Our target is D,D-heptose 1,7-bisphosphate phosphatase from Bacteroidota, or possibly one domain of it. The site is a helical stretch with a loop on one side and a short strand on the other, mixing acidic side chains with hydrophobic patches.

Here is the target sequence: MRPVLFIDRDGVVLQEPPTDFQIDSISKTSFVKGSISALAQIASSFDYYKVMVTNQDGLGTDSYPEETFFPFHNLMLRTLEGEGFVFDEMIIDRTFASENQPTRKPGTALLQHFFNTAQFDLTRSFVIGDRWSDIQLAKNLGCKAI

The binder is an antibody Fv, and it starts out like this: VH: DVQLQESGPGLVKPSQSLSLTCSVTGYSINNYDTWNWIRQFPGNKLEWMGYIYHPTDIEYNPSLKNRVSITRDTSKNQFFLKLNSVTAEDTARYYCTRHDYNDRYWGQGTLVTVSA VL: DIVMTQSQKFMSTSVGDRVSITCKASQNIKGFLAWYQQKPGQSPKLLIYSASNRYTGVPDRFTGSGSGTDFTLTINNMKSEDLADYFCQQGISLPRTFGAGTKLELK

Co-folded model of the target and the binder:
């Protein structure tokens, strides 16, 4: 039974991207200071099942085209893999906050398989996030928050 | 050199399920690309059917609704298409594709005929 | 769904000609448009992405232009190997949608 590490992308791994960008430049994209080395050390030192949990409002609609999301997101993944960190799962909610879907953090609709105690130990698990929704997600999962 | 190869039955009876396999060589299926199914009807019309990015991030064309499912098996380096309740209108050449950033990798396509 | 319209199903042309293939989107897709070439018996190949960027290995005689709803693929100095079907595809939103294609034929 593995402990799980639930990791938010924006504000934890990456600095918040501009919401109205869409046209110009991914050169404004940056990692949160120390995130690469911290994640690399976690991967080398511990045996967590590593899960990204992120809310990406409108992804795949004209308000957030996939062609503006994937290059930036996949550069992050390739960079982390180069330092020895790989997410085992990526949970991306695409709904707008106004839709109030249970798939969006702090809802757990996309996370139900983590309640299988034969595979995962949520009592030794953590949510890493910088927002209230991440703290509430940890409560809803029955794990700790960082 | 990335190569994609479709395989499966070329003839399917109406109301049955169409099942295809895409075998990938020269590259490992990963979470950085979208792994797509696109079909081409008689008369050349192309239709994007959906993709799998991650087992928990799968997108389907709404026109296919509850009929389509896309899955993968990374241990075999394959991904799969299942299309339920087929009719003659599902007769097409089915392509598997890998979309990576600005790159587009296409299989050669396999013809599937739906006929009694 | 965004409808992509290629109003010219067939175009007759000659070697050396300048050929323009049009594609119209049913709504603003900004610059999120790709062009594909498909030769008989082959799968589609990417020519142009982001409306105007040539994909690697695509000859300079292929140029893409347009934004918003109206897009054009231009082939300067048409060659016999350019006889193919050409498709536009919008990339702004799901589902991805294609034009019905334009077939280039010799006069």
């Amino acid at each position: 039974m593995r402990p799980v590490l639930f990791i938010d992308r924006d504000g934890v791994v990456l600095q918040e991207p501009p919401t109205d960008f869409q046209i110009d430049s991914i050169s404004k994209t940056s990692f949160v200071k120390g995130s690469i080395s911290a994640l690399a050390q976690i991967a080398s030192s511990f045996d967590y099942y590593k899960v990204m949990v992120t809310n990406q409002d409108g992804l795949g609609t004209d308000s957030y085209p996939e062609e503006t999301f994937f290059p930036f997101h996949n550069l992050m993944l390739r960079t982390l893999e180069g330092e020895g960190f790989v997410f085992d799962e990526m949970i991306i909610d695409r709904t707008f906050a106004s839709e109030n879907q249970p798939t969006r953090k702090p809802g757990t609709a996309l996370l139900q398989h983590f309640f299988n105690t034969a595979q995962f130990d949520l009592t030794r698990s953590f949510v890493i996030g910088d927002r209230w929704s991440d703290i509430q997600l940890a409560k809803n999962l029955g794990c700790k928050a960082i | 050199d990335v190569q994609l190869q479709e395989s499966g039955p070329g003839l399917v009876k109406p109301s049955q399920s169409l099942s295809l396999t895409c075998s990938v060589t020269g590259y490992s299926i990963n979470n950085y690309d979208t792994w797509n199914w696109i079909r081409q009807f008689p008369g050349n019309k192309l239709e994007w059917m959906g993709y799998i990015y991650h087992p928990t991030d799968i997108e389907y064309n709404p026109s296919l609704k509850n009929r389509v499912s896309i899955t993968r098996d990374t241990s075999k380096n394959q991904f799969f298409l299942k299309l339920n309740s087929v009719t003659a209108e599902d007769t097409a050449r089915y392509y598997c594709t890998r979309h990576d950033y600005n790159d587009r990798y296409w299989g050669q396509g396999t013809l599937v005929t739906v006929s009694a | 769904d965004i409808v992509m319209t290629q109003s010219q199903k067939f175009m007759s042309t000659s070697v050396g000609d300048r050929v323009s293939i049009t594609c119209k989107a049913s709504q603003n897709i900004k610059g999120f448009l790709a062009w594909y070439q498909q030769k008989p018996g082959q799968s589609p190949k990417l020519l142009i992405y982001s409306a105007s960027n040539r994909y690697t290995g695509v000859p300079d005689r292929f140029t893409g232009s347009g934004s918003g709803t109206d897009f054009t693929l231009t082939i300067n100095n048409m060659k016999s190997e350019d006889l193919a079907d050409y498709f536009c595809q919008q990339g702004i939103s799901l589902p991805r949608t294609f034009g019905a294609g334009t077939k280039l034929e010799l006069k």

Binder residues are marked HC for the heavy chain or LC for the light chain, and unmarked residues belong to the target. Numbering runs sequentially along each chain, without an antibody scheme. Every structure and outcome here is a prediction from modeled complexes, and none is measured. Each variant is built on the current lead, initially the starting design, and compared with it.

We begin in CDR-L3 with LC Ile92 to Thr. The isoleucine rests against Asp62 and Pro65. This variant ranks lower. Threonine keeps only the Pro65 contact, and although LC Ser93 gains a hydrogen bond to the Asp62 backbone, that apparently does not make up for the lost packing.

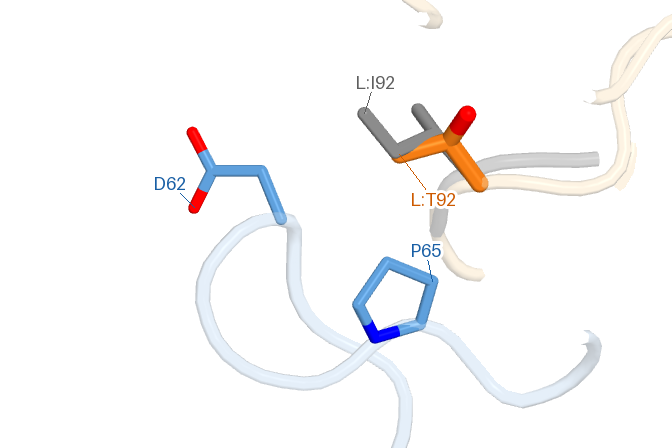
LC Ile92 to Thr beside Asp62 and Pro65, with the old side chain gray, the new one orange and target residues blue. These views use one predicted model apiece and draw its polar contacts as dashes; the text goes by what most predictions agree on, which may be fewer bonds.

Now take LC Ile92 to Arg, at that same spot against Asp62 and Pro65. The swap is expected to reduce affinity. Arginine touches both residues and hydrogen-bonds to the Asp62 backbone, while LC Gln27 and LC Ser93 also bond to Asp62. The contacts alone do not explain the loss. Perhaps a compact, nonpolar side chain simply fits best here, so LC Ile92 stays.

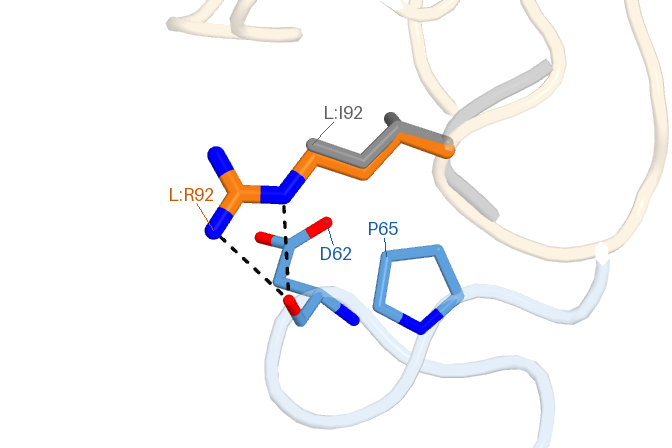
LC Ile92 to Arg, with Asp62 and Pro65.

The next variant combines HC Tyr32 to Ser, LC Leu94 to Asn and LC Arg96 to Ser. The tyrosine, in CDR-H1, lies along Asn74, Leu77, Arg78 and Glu81, hydrogen-bonding to Glu81 and, through its backbone, to Asn74. The leucine sits against Gly60 and Glu66, and the arginine forms a salt bridge with Glu66. The variant comes out far behind in the prediction, and no reliable binding arrangement emerges. Stripping contacts from both chains at once is probably too much, though we cannot single out a swap.

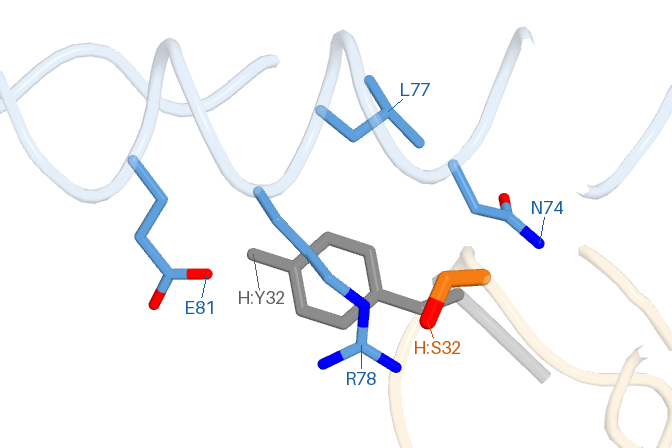
HC Tyr32 to Ser, overlaid on the earlier design's pose, with Asn74, Leu77, Arg78 and Glu81.

Over in CDR-H2 comes HC Asp57 to Val, where the aspartate makes a salt bridge with Arg94. The swap is predicted to stabilize the complex, and this variant becomes the current lead. Valine leans on Met90, HC Tyr53 adds packing with His73 and Asn74, and HC Thr56 reaches Glu89. A charge is costly to strip of water, so a small hydrophobic group may suit the neighborhood of Met90 better.

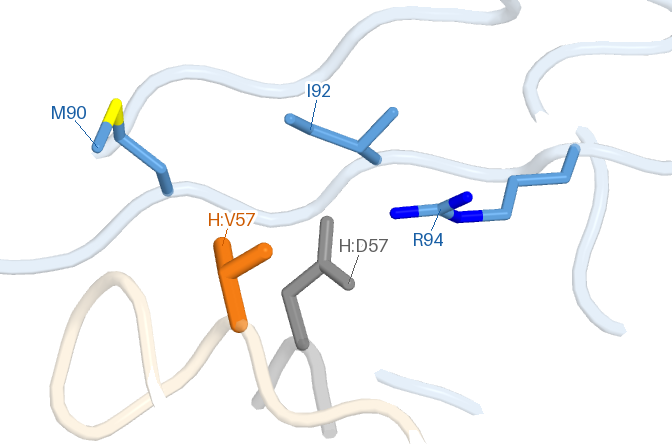
HC Asp57 to Val, with Met90, Ile92 and Arg94.

Consider HC Tyr32 to Phe together with HC Thr56 to Tyr. The old tyrosine hydrogen-bonds to Glu81 from its place on the helix, while the threonine touches Glu89 and bonds to the Met90 backbone. The pair scores below the current lead. Both new rings find surface to lie against, but those two hydrogen bonds are gone, and either loss could account for the drop.

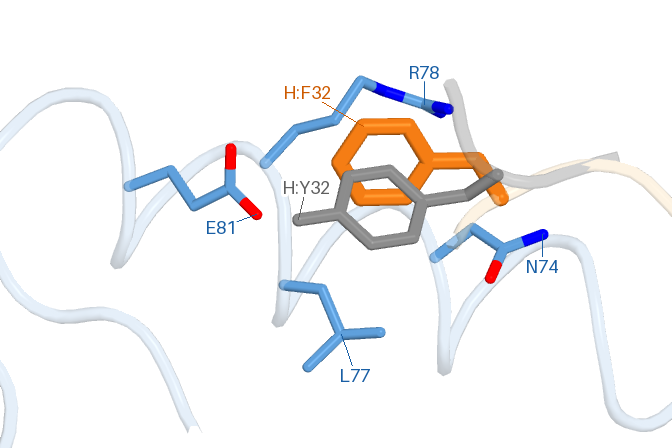
HC Tyr32 to Phe, with Asn74, Leu77, Arg78 and Glu81.

Then we have HC Tyr32 to Leu, HC Tyr51 to Trp and LC Ser93 to Asn. HC Tyr32 covers the helix from Asn74 to Glu81, HC Tyr51 hydrogen-bonds to both Glu66 and Arg94, and the serine touches Thr61. This combination ranks much lower, and the modeling cannot place it with confidence. Leucine has no hydroxyl for Glu81, and bulky tryptophan is unlikely to reproduce the double link of HC Tyr51, so several causes are plausible.

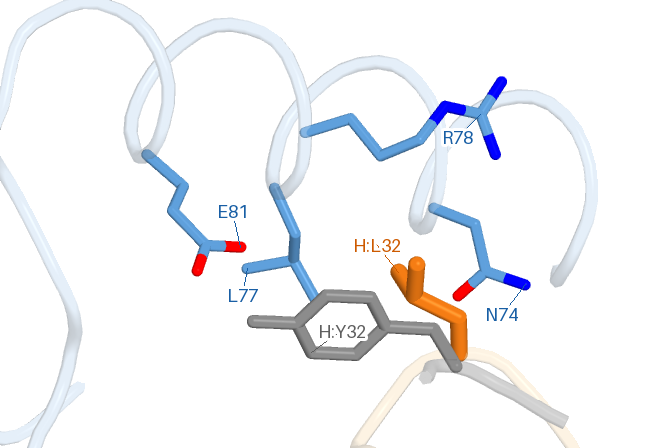
HC Tyr32 to Leu, with Asn74, Leu77, Arg78 and Glu81.

Another variant brings together HC Tyr27 to Gln, HC Tyr32 to Met and HC His54 to Val. HC Tyr27 has no lasting target contact, HC Tyr32 holds the helix as before, and the histidine lies against Glu89 and Met90. These swaps are expected to reduce affinity sharply. Glutamine makes no steady contact either, and methionine keeps the helix contacts except for Glu81. Valine only grazes Met90, and HC Tyr53 loses that residue too. The grip probably loosens on both helix and strand.

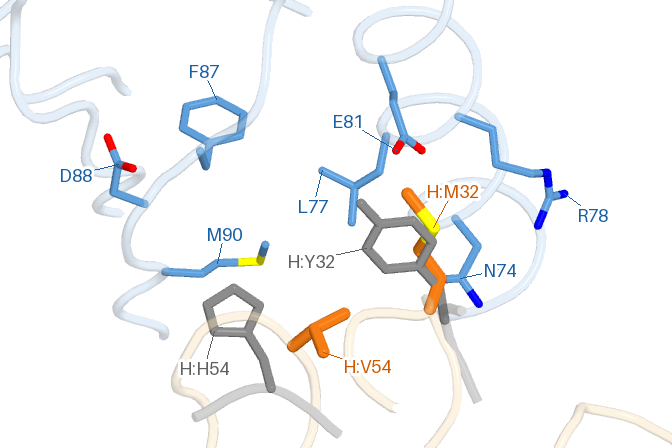
HC Tyr32 to Met and HC His54 to Val, with Asn74, Leu77, Arg78, Glu81 and Met90.

Next are HC Thr56 to Asn, LC Lys30 to Arg and LC Arg96 to Tyr. The threonine contacts Glu89 and the Met90 backbone, the lysine just brushes Asp62, and the arginine pairs with Glu66. The trio comes out ahead in the prediction and is carried forward. Asparagine preserves the threonine's contacts, LC Arg30 hydrogen-bonds to the Asp62 backbone, and LC Tyr96 offers Glu66 a neutral hydrogen bond. HC Pro55 settles onto Asp88, Glu89 and Met90 as HC His54 leaves the strand, and HC Tyr53 loses His73. The added bond to the loop may help, but the credit is shared.

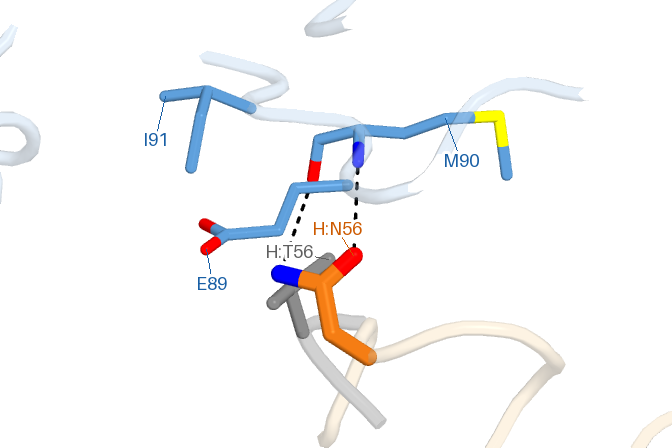
HC Thr56 to Asn, with Glu89, Met90 and Ile91.

In CDR-H3, the swap is HC Tyr101 to Phe, at a ring that rests on Pro71. The variant ranks about level with the current lead and is not kept. Phenylalanine shifts to Phe70, which HC Thr34 stops touching. The hydroxyl had no steady bonding partner on the target, which likely makes it dispensable.

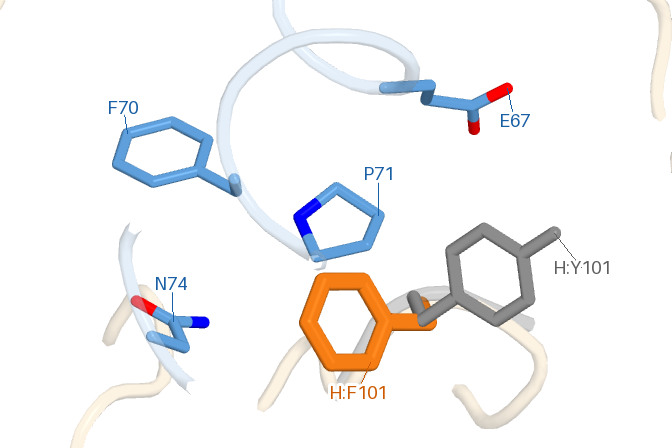
HC Tyr101 to Phe, with Glu67, Phe70, Pro71 and Asn74.

Now LC Arg30 to Lys is paired with LC Leu94 to Ala. The arginine bonds to the Asp62 backbone, and the leucine packs against Gly60 and Glu66 while making a backbone hydrogen bond with Gly60. The pair is predicted to destabilize the complex. Lysine again hardly reaches Asp62, and alanine keeps the backbone bond but none of the packing. Reach and bulk may both matter along this loop.

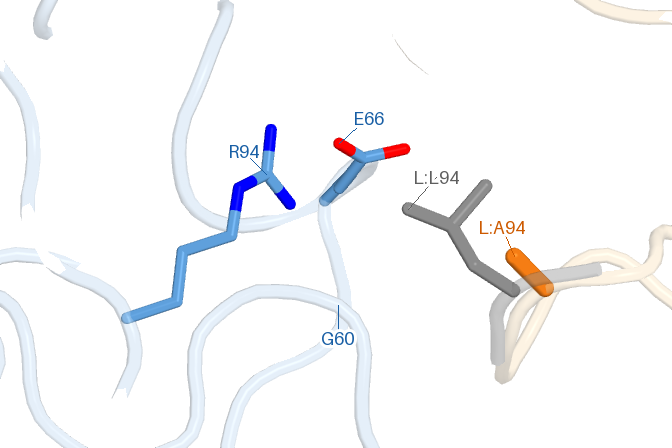
LC Leu94 to Ala, with Gly60, Glu66 and Arg94.

We turn to HC Val57 to Phe, LC Phe32 to Leu and LC Tyr96 to Met. By now the valine only skims Met90, Ile92 and Arg94. LC Phe32 spans Pro65, Glu67 and Thr68, and the tyrosine bonds to Glu66. This variant scores below the current lead. HC Phe57 reaches Phe70 and Ile92, HC His54 replaces HC Pro55 on the strand, and LC Arg30 gains Pro65. But leucine retains only Pro65, and methionine holds nothing steadily. The light chain's losses may outweigh any gains.

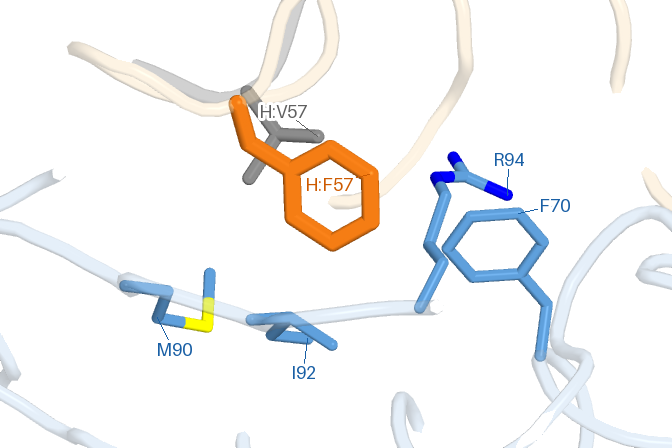
HC Val57 to Phe, with Phe70, Met90, Ile92 and Arg94.

Take HC Tyr51 to Phe, LC Phe32 to Tyr and LC Ile92 to Pro. The tyrosine links Glu66 and Arg94, the phenylalanine covers Pro65, Glu67 and Thr68, and the isoleucine meets Asp62 and Pro65. The variant falls far behind in the prediction, with no dependable pose to inspect. HC Phe51 lacks the linking hydroxyl, and proline could distort CDR-L3, but neither explanation is tested alone.

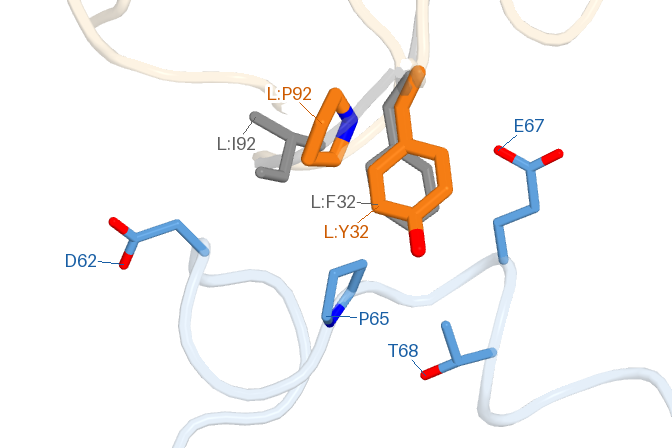
LC Phe32 to Tyr and LC Ile92 to Pro, overlaid on the earlier design's pose, with Asp62, Pro65, Glu67 and Thr68.

Back in CDR-H2, we have HC Pro55 to Gly and HC Glu59 to Ile. The proline lies on Asp88, Glu89 and Met90, and the glutamate forms a salt bridge with Arg94. The swaps are expected to enhance affinity, giving us a new current lead. Glycine makes a backbone-to-backbone hydrogen bond with Met90, and isoleucine packs against Arg94. HC His54 bonds to the Phe87 backbone and touches Met90, while HC Asn56 lets go of the strand. Unlike proline, glycine has a backbone NH and turns freely, which may improve the fit, though the isoleucine could contribute too.

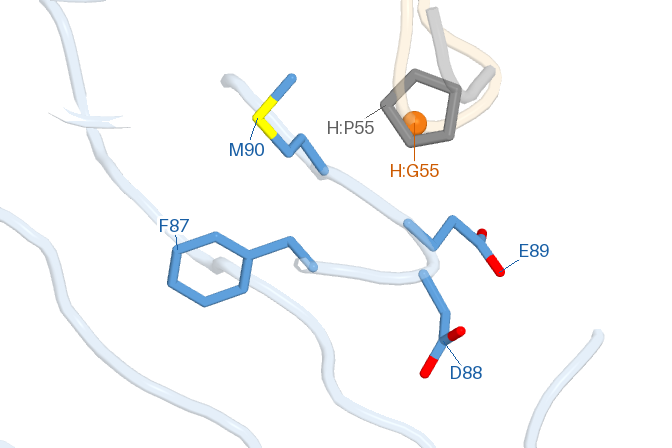
HC Pro55 to Gly, with Phe87, Asp88, Glu89 and Met90.

HC Tyr101 to Phe now returns alongside LC Phe32 to Tyr. The former site rests on Pro71, and the latter on Pro65, Glu67 and Thr68. Predicted affinity is essentially unchanged, so the current lead stands. Both new rings keep the old contacts, suggesting that the aromatic surface matters more than a hydroxyl at either place.

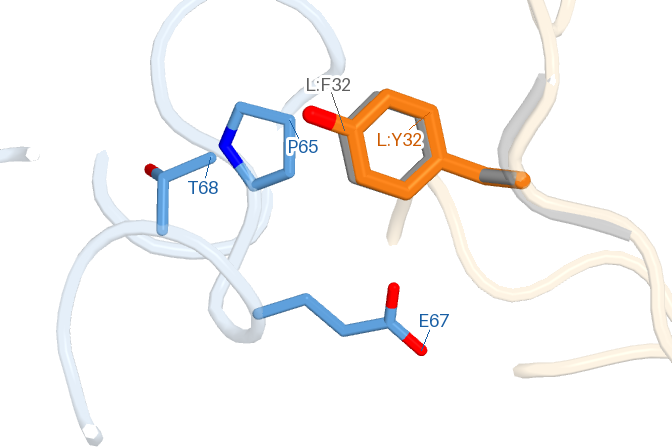
LC Phe32 to Tyr, with Pro65, Glu67 and Thr68.

Next come HC Tyr53 to Gln, LC Ile92 to Thr and LC Ser93 to Lys. The tyrosine nestles against Phe70, His73 and Met90 and bonds to Asn74. The isoleucine touches Asp62 and Pro65, and the serine Thr61. This variant scores far below the current lead. Glutamine keeps only Phe70, threonine only Asp62, and lysine stays on Thr61. LC Gln27 gains a bond to Asp62 and LC Arg30 meets Pro65, while HC Thr34 loses Phe70. The threonine swap already ranked lower alone, and losing the ring between helix and strand probably adds to the cost.

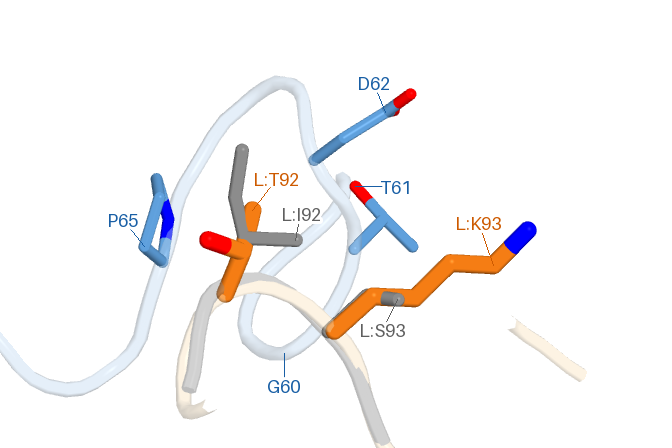
LC Ile92 to Thr and LC Ser93 to Lys, with Gly60, Thr61, Asp62 and Pro65.

Now consider LC Tyr96 to Asp, where the tyrosine hydrogen-bonds to Glu66. This single swap is predicted to destabilize the complex severely. Aspartate finds no lasting contact. It gives up the hydrogen bond and puts a negative charge near Glu66, which likely repels it.

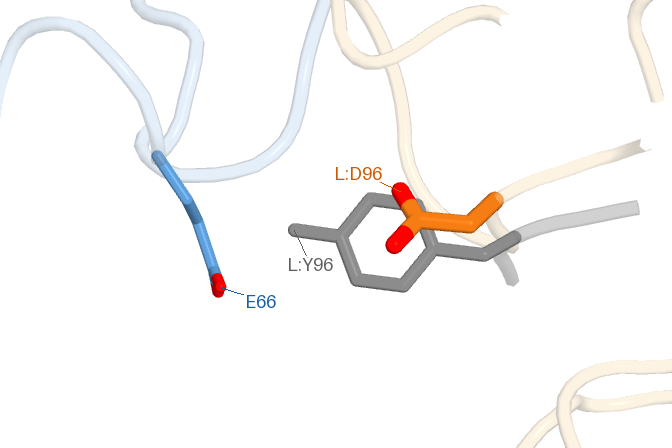
LC Tyr96 to Asp, with Glu66.

The best design overall carries HC Pro55 to Gly, HC Thr56 to Asn, HC Asp57 to Val, HC Glu59 to Ile, LC Lys30 to Arg and LC Arg96 to Tyr. It ranks far higher than the start, and its interface is predicted with confidence.

Here is its sequence: VH: DVQLQESGPGLVKPSQSLSLTCSVTGYSINNYDTWNWIRQFPGNKLEWMGYIYHGNVIIYNPSLKNRVSITRDTSKNQFFLKLNSVTAEDTARYYCTRHDYNDRYWGQGTLVTVSA VL: DIVMTQSQKFMSTSVGDRVSITCKASQNIRGFLAWYQQKPGQSPKLLIYSASNRYTGVPDRFTGSGSGTDFTLTINNMKSEDLADYFCQQGISLPYTFGAGTKLELK

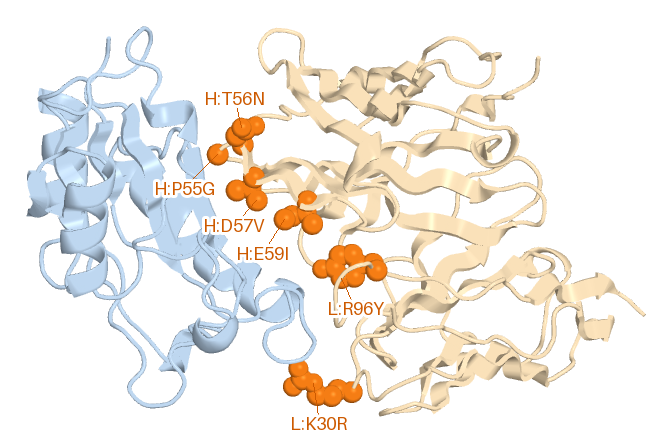
The whole final complex, with the target pale blue, the binder pale orange and side chains that differ from the start as orange spheres.

So what does this target want? Along the helix, the predictions favor keeping HC Tyr32 for Asn74 through Glu81, HC Tyr53 against Phe70, His73 and Met90, and HC Tyr51 between Glu66 and Arg94, although these were only ever changed alongside other swaps. Either tyrosine or phenylalanine serves at HC 101 and LC 32.

At the strand, they favor backbone hydrogen bonds, made by HC His54 and HC Gly55, with branched hydrophobic side chains at HC 57 and HC 59 in place of acids aimed at Arg94. Around the Gly60 loop, they favor packing from LC Ile92 and LC Leu94, the reach of LC Arg30, and a hydrogen-bond donor for Glu66 such as LC Tyr96.

The predictions argue against an acid facing Glu66, against threonine or arginine at LC 92 even when new hydrogen bonds appear, and against combinations that strip away the tyrosines anchoring the binder to the helix.